Designing a minibinder against acyl-coenzyme A thioesterase THEM4

The target is acyl-coenzyme A thioesterase THEM4 from a Dehalococcoidia bacterium, with the sequence: MGSEIQPGYRMCFVCGWENPIGLNVTFYSEDGRVRARFTPDERHQGFPGLVHGGILFALLDEVISRAAYLMGDWVLTGRVEVRYVRPARIGEPLDLEGWVERTAGRGYLLAGRLTNPGGETVVEGRGVYVKLPAEFRRRLSARPGALGRPDRPGPAGG

The starting binder is: FKGFKTPSEFLRYMLRKAQETSSKGIAEKIIDELIEFNIDYSHQFDQEARRLFWQAIDEAKAVADQ

Predicted starting complex, target first:
């Protein structure tokens, strides 16, 4: 039905809404999947006119790992298999999609892909992601303003 | 590595188990064990082990998802 904005960290390279060198991507929980859209510009290119593979991976890894948030978890990347299927062009919007393939005791099998305006896969991946240990989550929760939402300003005077 | 000398040997064993079963429940247990093995040992996988891991996952998922 509707979509829900996922939280993030203000200065994250991918999702950070206050990071002046970041990609500033907003991620949504929608119909059991993670979705986002990103339009690359010339700052993101590798070969002229084409998006750098590292930018594509940053987007892919973020949307894949955020699939765990659909289950209420944050995760660390373990090992990711990535397939670069076709180039992405500067100026053309990319649709990002991530999902949970399996849940296990200590982690998840997660997957995702980026598609171009024609609906064609640009890059796809899957991997095993490890749940954050409880003590690490507590340390993150103790930091003021650590987790926030891109549609809301951070705490005043921070 | 679960009693095997290399990750590849364990993963070949698990691939055979996935190929031999028609039980969704057994296939799901195989997937769970593969994920846990990856968490414990993937930093020691060579290229063959990485390939076998995903083969075993795919075979077990095909059974589990029937």

Every structure and binding outcome here comes from prediction rather than measurement.

Q: With the starting binder as the baseline, what happens with lysine in place of Glu28, methionine in place of Ile35 and glutamate in place of Asp58?

A: The design ranks far worse. Lys28 gives up a salt bridge to the target's Arg102, plausibly because the two now share a charge. Met35 reaches beyond the target's Ala104 to Arg102, Tyr108 and Leu109, and Glu58 still pairs with the target's Arg126. The binder's Glu36 also loses its hydrogen bonds to the target's Gly105–Arg106 loop.

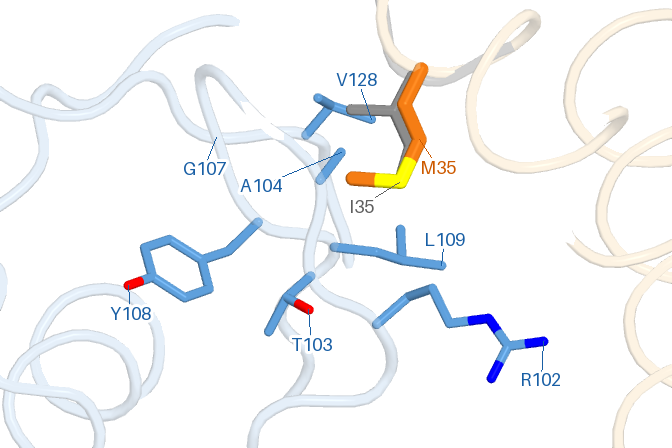
Methionine in place of Ile35 near the target's Arg102, Ala104, Tyr108 and Leu109, with the old side chain gray, the new one orange and target residues blue. Throughout, dashed lines are the polar contacts of just the one model drawn; the discussion ignores those that don't recur across predictions.

Q: What about tyrosine in place of Ile39 and glutamine in place of Arg50?

A: The modelled interaction gets much weaker, and the binder cannot be placed reliably. Ile39 in the second helix rests on the target's Arg106, Val128 and Val130, where tyrosine may be too bulky. Any relief from removing Arg50's positive charge near the target's Arg79 is hidden.

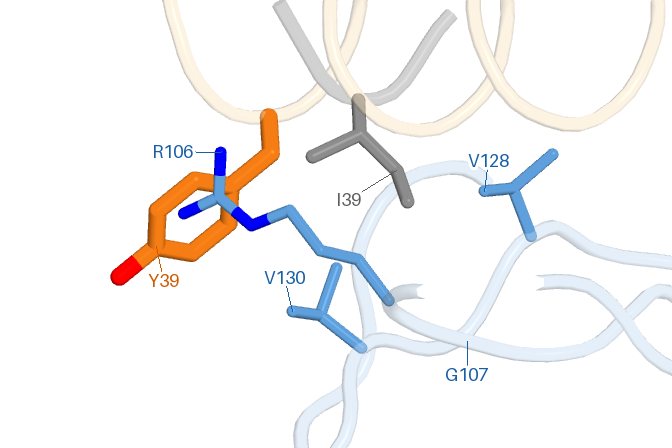
Tyrosine in place of Ile39, with the target's Arg106, Val128 and Val130.

Q: How does the binder fare with alanine in place of both Ile35 and Ser42?

A: It is inferior by the score. Ala35 still touches the target's Ala104, but offers less nonpolar surface. Ala42 stays against the target's Arg79 without the hydrogen bond that the serine's backbone made, and the binder's Glu36 loses part of its hydrogen bonding to the target loop.

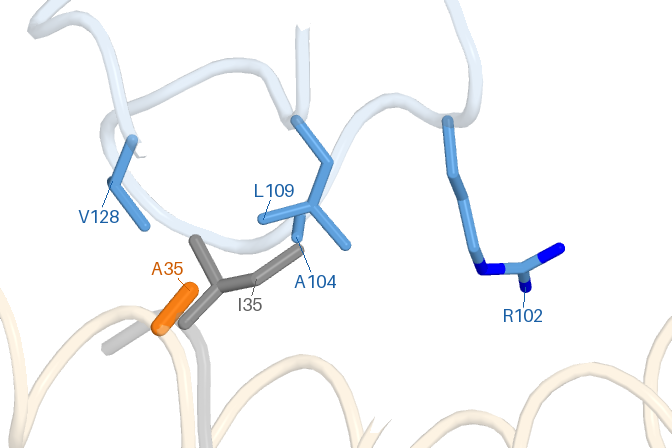
Alanine in place of Ile35, with the target's Arg102, Ala104, Leu109 and Val128.

Q: What comes of asparagine in place of Glu36 and alanine in place of Lys61?

A: The ranking is about the same, and the baseline stays. Salt bridges to the target's Arg106 and Glu101 disappear. New contacts may compensate: the binder's Asp32 meets the target's Ala104 and Gly105, and its Trp54 hydrogen-bonds to the target's Glu81.

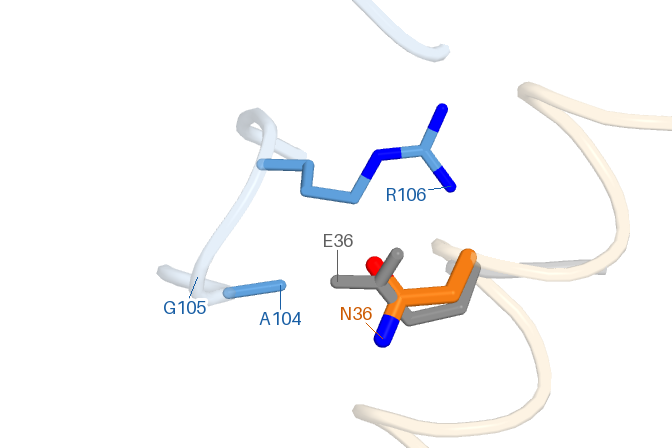
Asparagine in place of Glu36, with the target's Ala104, Gly105 and Arg106.

Q: What does aspartate in place of both Glu36 and Asn38 do?

A: This step is predicted to improve binding and becomes the baseline. Asp36 keeps the salt bridge and a backbone hydrogen bond to the target's Arg106. Asp38 still lies on the target's Val128 and adds a salt bridge to Arg79, which the binder's Arg50 no longer crowds. Better charge matching is a likely reason, though neither mutation is tested alone.

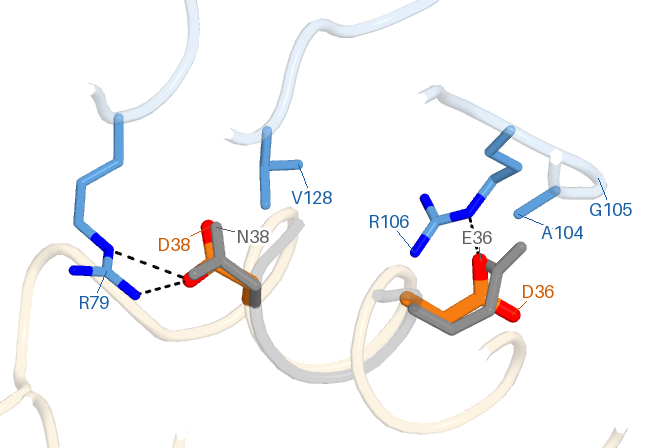
Aspartate in place of Glu36 and Asn38, with the target's Arg79, Arg106 and Val128.

Q: What follows from asparagine in place of Asp32, glutamate in place of Asp40 and asparagine in place of Phe45?

A: The variant ranks worse. Asp32 lies on the target's Ala104 and hydrogen-bonds to the Gly105 backbone, whereas Asn32 only grazes that area. Asn45, in a binder loop, loses the phenylalanine's contact with the target's Arg79. Glu40 still pairs with the target's Arg106, but the binder's Asp36 loses its own salt bridge there.

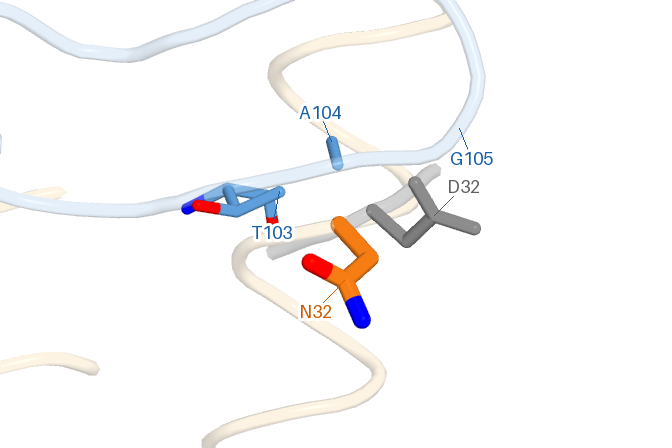
Asparagine in place of Asp32, with the target's Thr103, Ala104 and Gly105.

Q: How about serine in place of Asp32, methionine in place of Ile35 and glutamate in place of Asp65?

A: The modelled interaction gets weaker. Ser32 keeps the hydrogen bond to the target's Gly105 but leaves Ala104, and Glu65 keeps the salt bridge to the target's Arg102. Met35 again spreads over more of the target, while the binder's Ile57 comes off the target's Leu109. The contacts offer no clear explanation.

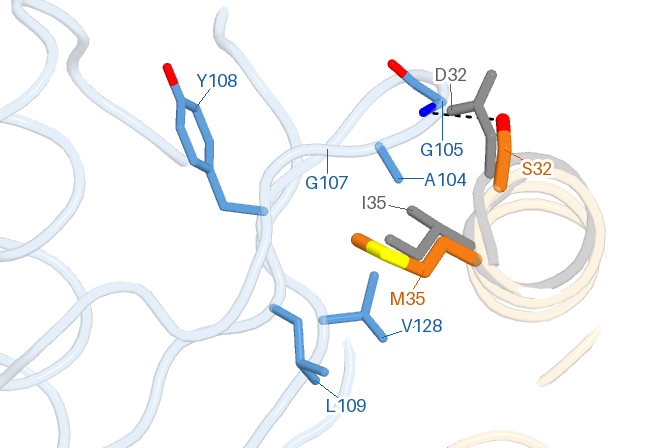
Methionine in place of Ile35 and serine in place of Asp32, with the target's Ala104, Gly105, Tyr108 and Leu109.

Q: What happens with tyrosine in place of Ile31, isoleucine in place of Asp32 and tyrosine in place of Asp38?

A: The result is far inferior by the score, with no dependable binding position. Tyr38 cannot replace the salt bridge to the target's Arg79. Extra bulk beside the target's Arg102 and Ala104 may also keep the second helix from settling.

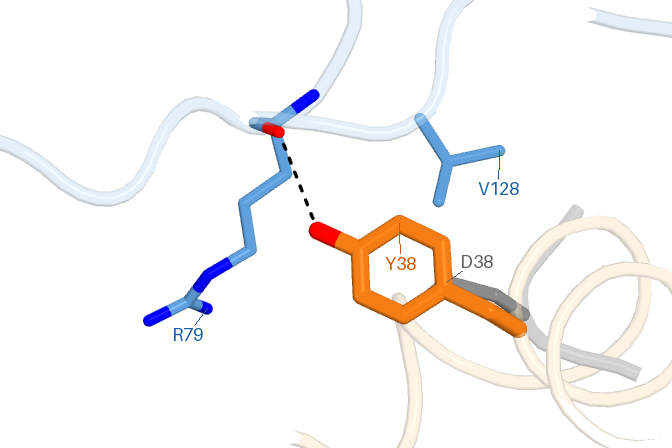
Tyrosine in place of Asp38, with the target's Arg79 and Val128.

Q: And valine in place of Ile31, threonine in place of Ser42 and glutamine in place of Phe53?

A: These are predicted to impair binding severely, and the complex is too uncertain to read. In the baseline, Ile31 leans on the target's Arg102, Ser42 only brushes Arg79, and Phe53 in the third helix covers the target's Val128. Trading that ring for a polar amide is one plausible cost.

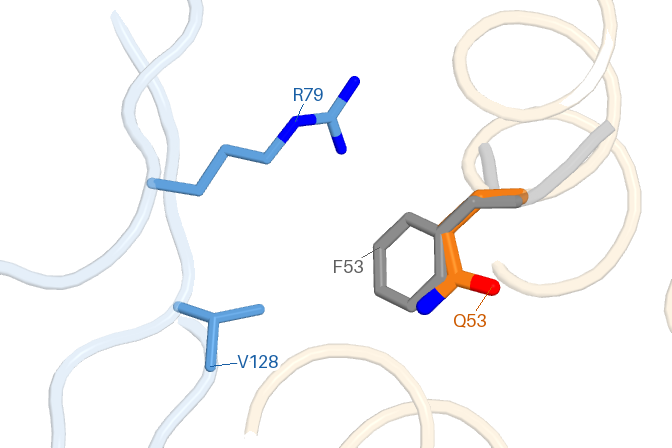
Glutamine in place of Phe53, with the target's Arg79 and Val128.

Q: What is the effect of valine in place of Ile39, glutamate in place of Asp40 and aspartate in place of Trp54?

A: The design ranks much worse. Trp54 lies across the target's Glu81, Leu109, Arg126 and Gly127 and hydrogen-bonds to Glu81. Aspartate gives this up and sets like charges side by side. The shorter Val39 loses the target's Val128. Glu40 holds its salt bridge, but the binder's Asp36 and Asp38 lose theirs.

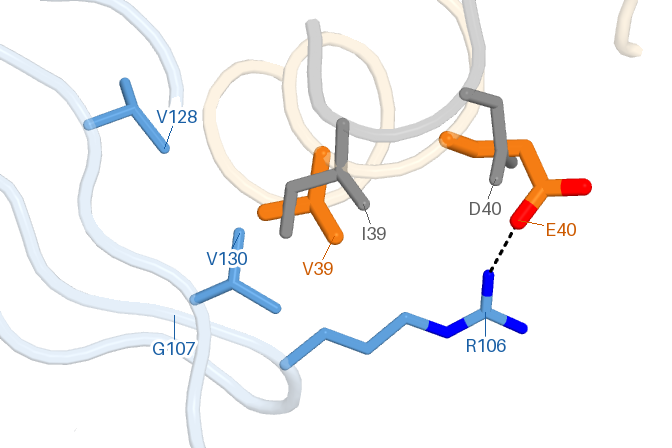
Valine in place of Ile39 and glutamate in place of Asp40, with the target's Arg106, Val128 and Val130.

Q: How do alanine in place of Ile31, arginine in place of Ile35 and proline in place of Ile39 turn out?

A: The modelled interaction gets far weaker, and no trustworthy arrangement emerges. The second helix loses the isoleucines that meet the target's Arg102, Ala104 and Val128. Arginine brings positive charge toward an arginine-rich surface, and proline probably disturbs the helix.

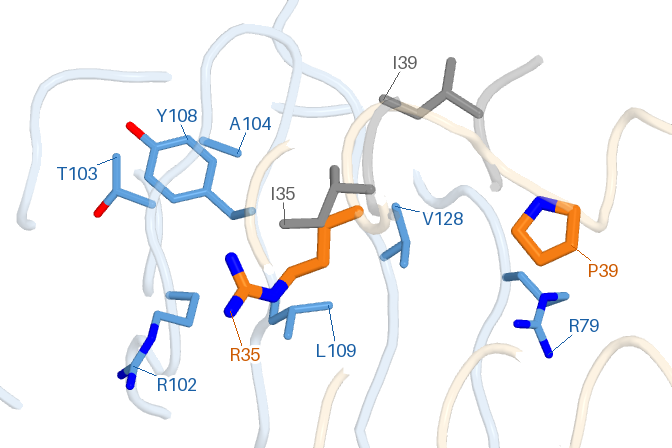
Arginine in place of Ile35 and proline in place of Ile39, laid onto the earlier design's pose, with the target's Arg102, Ala104, Leu109 and Val128.

Q: What about tryptophan in place of Asp40 and tyrosine in place of Asp65?

A: The pair is predicted to impair binding. Salt bridges to the target's Arg106 and Arg102 give way to a glancing contact from Trp40 and a hydrogen bond from Tyr65 to the target's Glu101 backbone. The binder's Asp32 picks up Arg102, but its Asp36 loses Arg106. Acids seem to suit these positions better than rings.

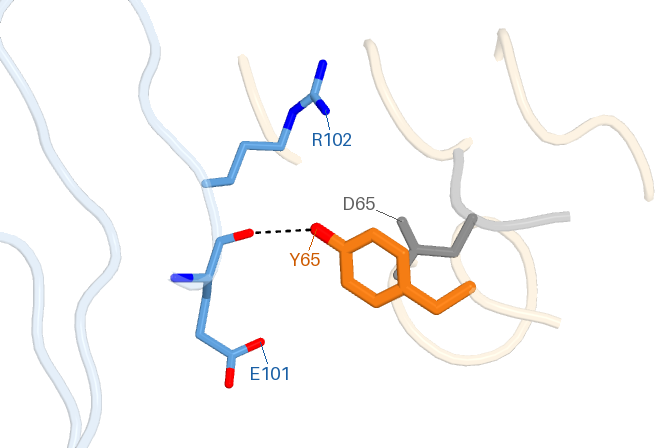
Tyrosine in place of Asp65, with the target's Glu101 and Arg102.

Q: What does alanine in place of Asp32 do alone?

A: It is superior by the score and is carried forward. Ala32 stays on the target's Ala104 while dropping the hydrogen bond to Gly105. The binder's Asp36 now packs against the target's Arg106 and hydrogen-bonds to its backbone. A small nonpolar side chain may let the helix sit more snugly against this loop.

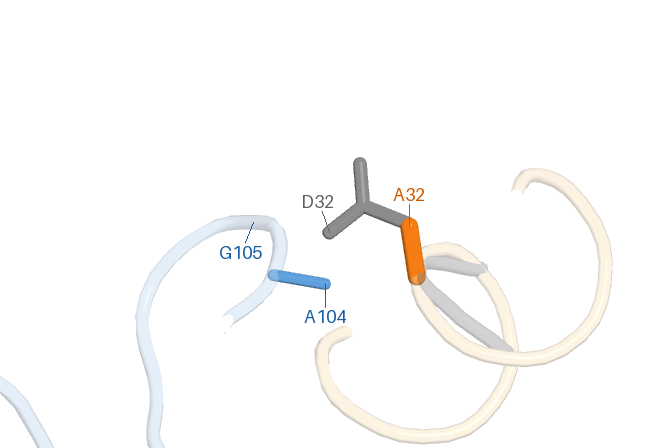
Alanine in place of Asp32, with the target's Ala104 and Gly105.

Q: And glycine in place of Ser42?

A: This mutation ranks worse, although both residues only skim the target's Arg79. The binder's Asp38 loses its salt bridge to Arg79, its Arg50 moves near that like charge, and its Asp36 loses a hydrogen bond to the target's Arg106. Glycine's flexibility may loosen this part of the helix.

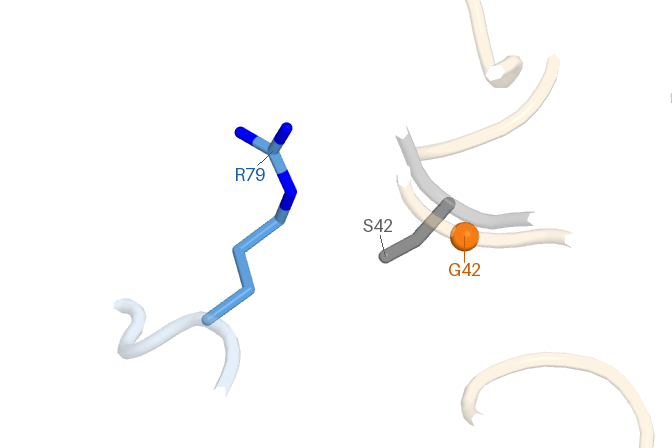
Glycine in place of Ser42, with the target's Arg79.

Q: What comes of tryptophan in place of Ile31 and arginine in place of Lys61?

A: The modelled interaction gets much weaker. Trp31 extends beyond the target's Arg102 to Glu101 and Leu109, possibly crowding the site. Arg61 keeps the salt bridge to Glu101 but brings positive charge close to the target's Arg126. Either change could be responsible.

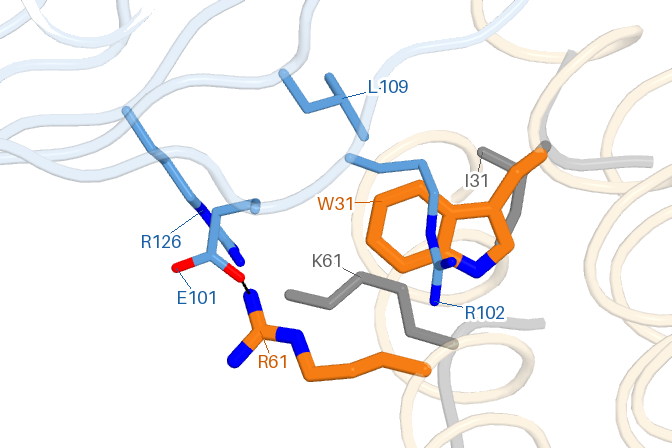
Tryptophan in place of Ile31 and arginine in place of Lys61, with the target's Glu101, Arg102, Leu109 and Arg126.

Q: How does the binder do with glutamine in place of Phe45, tryptophan in place of Arg50 and leucine in place of Phe53?

A: It is far inferior by the score. Leu53 loses the ring's contact with the target's Val128. Trp50 settles on the target's Arg79 and Glu81, perhaps displacing the binder's Trp54, whose hydrogen bond to Glu81 disappears. Position 45 remains marginal to the interface.

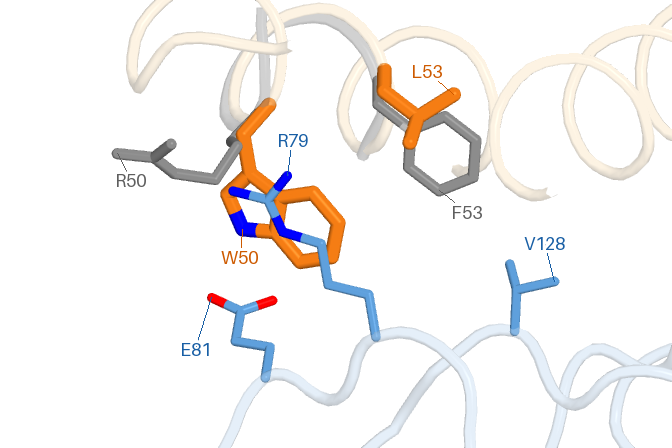
Tryptophan in place of Arg50 and leucine in place of Phe53, with the target's Arg79, Glu81 and Val128.

Q: What happens with alanine in place of Gly25, leucine in place of Gln44 and isoleucine in place of Lys61?

A: The design ranks better and becomes the baseline. Ile61 trades a salt bridge with the target's Glu101 for packing on Arg102, removing a positive charge near the target's arginines. Ala25 and Leu44 have no lasting contact with the target but may steady the second helix, so the credit cannot be assigned.

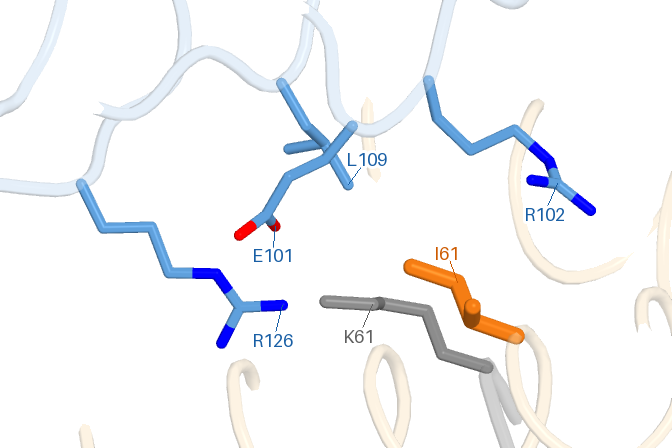
Isoleucine in place of Lys61, with the target's Glu101, Arg102, Leu109 and Arg126.

Q: What about proline in place of Ile35 and serine in place of Asp40?

A: This step is predicted to impair binding greatly, leaving the binder's position unresolved. In the baseline, Ile35 fits against the target's Ala104, Gly107 and Leu109, and proline probably distorts the helix there. Serine cannot maintain the salt bridge to the target's Arg106.

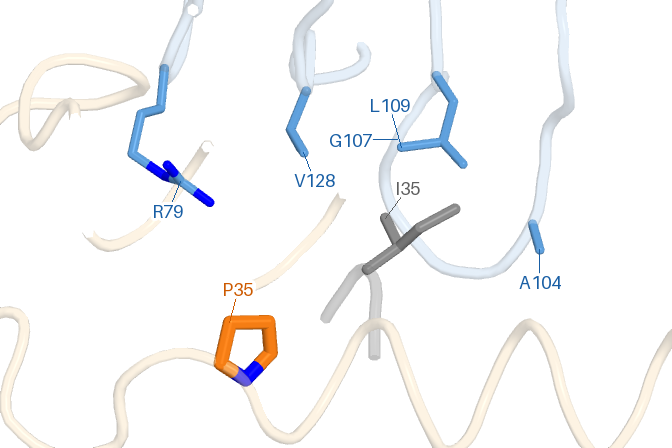
Proline in place of Ile35, laid onto the earlier design's pose, with the target's Ala104, Gly107 and Leu109.

Q: What follows from glutamate in place of Asp36 and histidine in place of Asp38?

A: The modelled interaction gets weaker. His38 touches the target's Arg79 and Val128 but forms no salt bridge. Glu36 still pairs with the target's Arg106, yet no longer packs on it. The binder's Ala32 and Ile35 lift off the target's Ala104, suggesting that the short aspartates allow a closer fit.

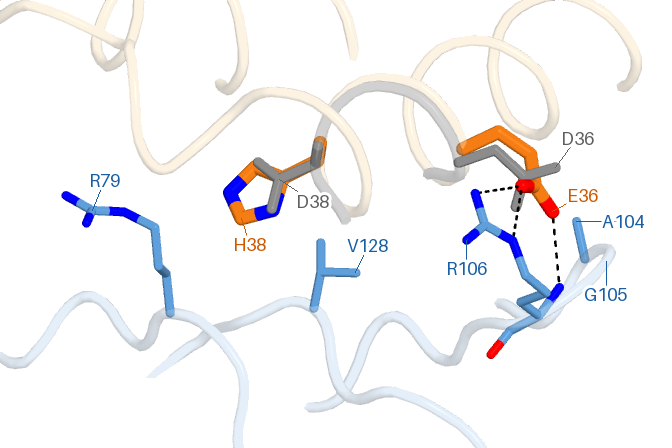
Glutamate in place of Asp36 and histidine in place of Asp38, with the target's Arg79, Arg106 and Val128.

Q: Which design is best overall?

A: The binder carrying Ala25, Ala32, Asp36, Asp38, Leu44 and Ile61 ranks far better than the start, and its interface is predicted with confidence.

Its sequence is: FKGFKTPSEFLRYMLRKAQETSSKAIAEKIIAELIDFDIDYSHLFDQEARRLFWQAIDEAIAVADQ

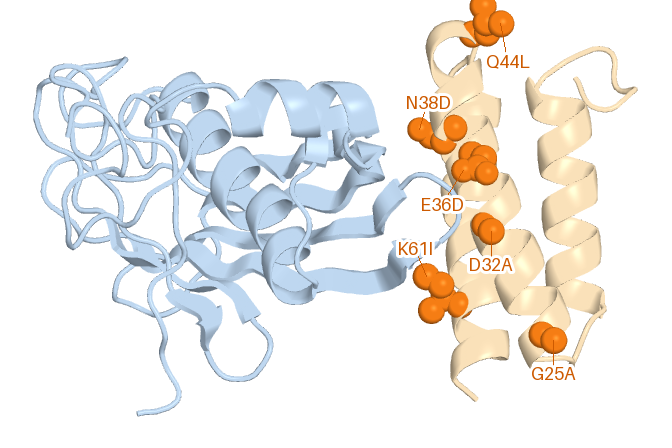
The whole final complex, with the target pale blue, the binder pale orange and the side chains that differ from the start as orange spheres.

Q: What does this target want from a binder?

A: The predictions favor a nonpolar center ringed by acids, presented by the binder's second and third helices. Isoleucines at 31, 35, 39, 57 and 61 cover the target's strands from Arg102 and Ala104 across Leu109 to Val128 and Val130. Phe53 supplies a ring against the target's Val128, and Trp54 combines broad packing with a hydrogen bond to the target's Glu81. A small alanine suits position 32, beside the target's Ala104.

Around this center, the binder's acids meet the target's arginines: Asp38 pairs with Arg79, Asp36 and Asp40 with Arg106, Asp58 with Arg126, and Glu28 and Asp65 with Arg102.

The predictions disfavor positive charge near those arginines, large rings at 31, 38, 39 or 40, loss of the rings at 53 and 54, proline in the second helix and glycine at 42. Wider contact, as from methionine at 35, does not ensure a better rank. Only Ala32 and Gly42 are tested alone, so the other preferences are inferred from combined mutations and modelled contacts.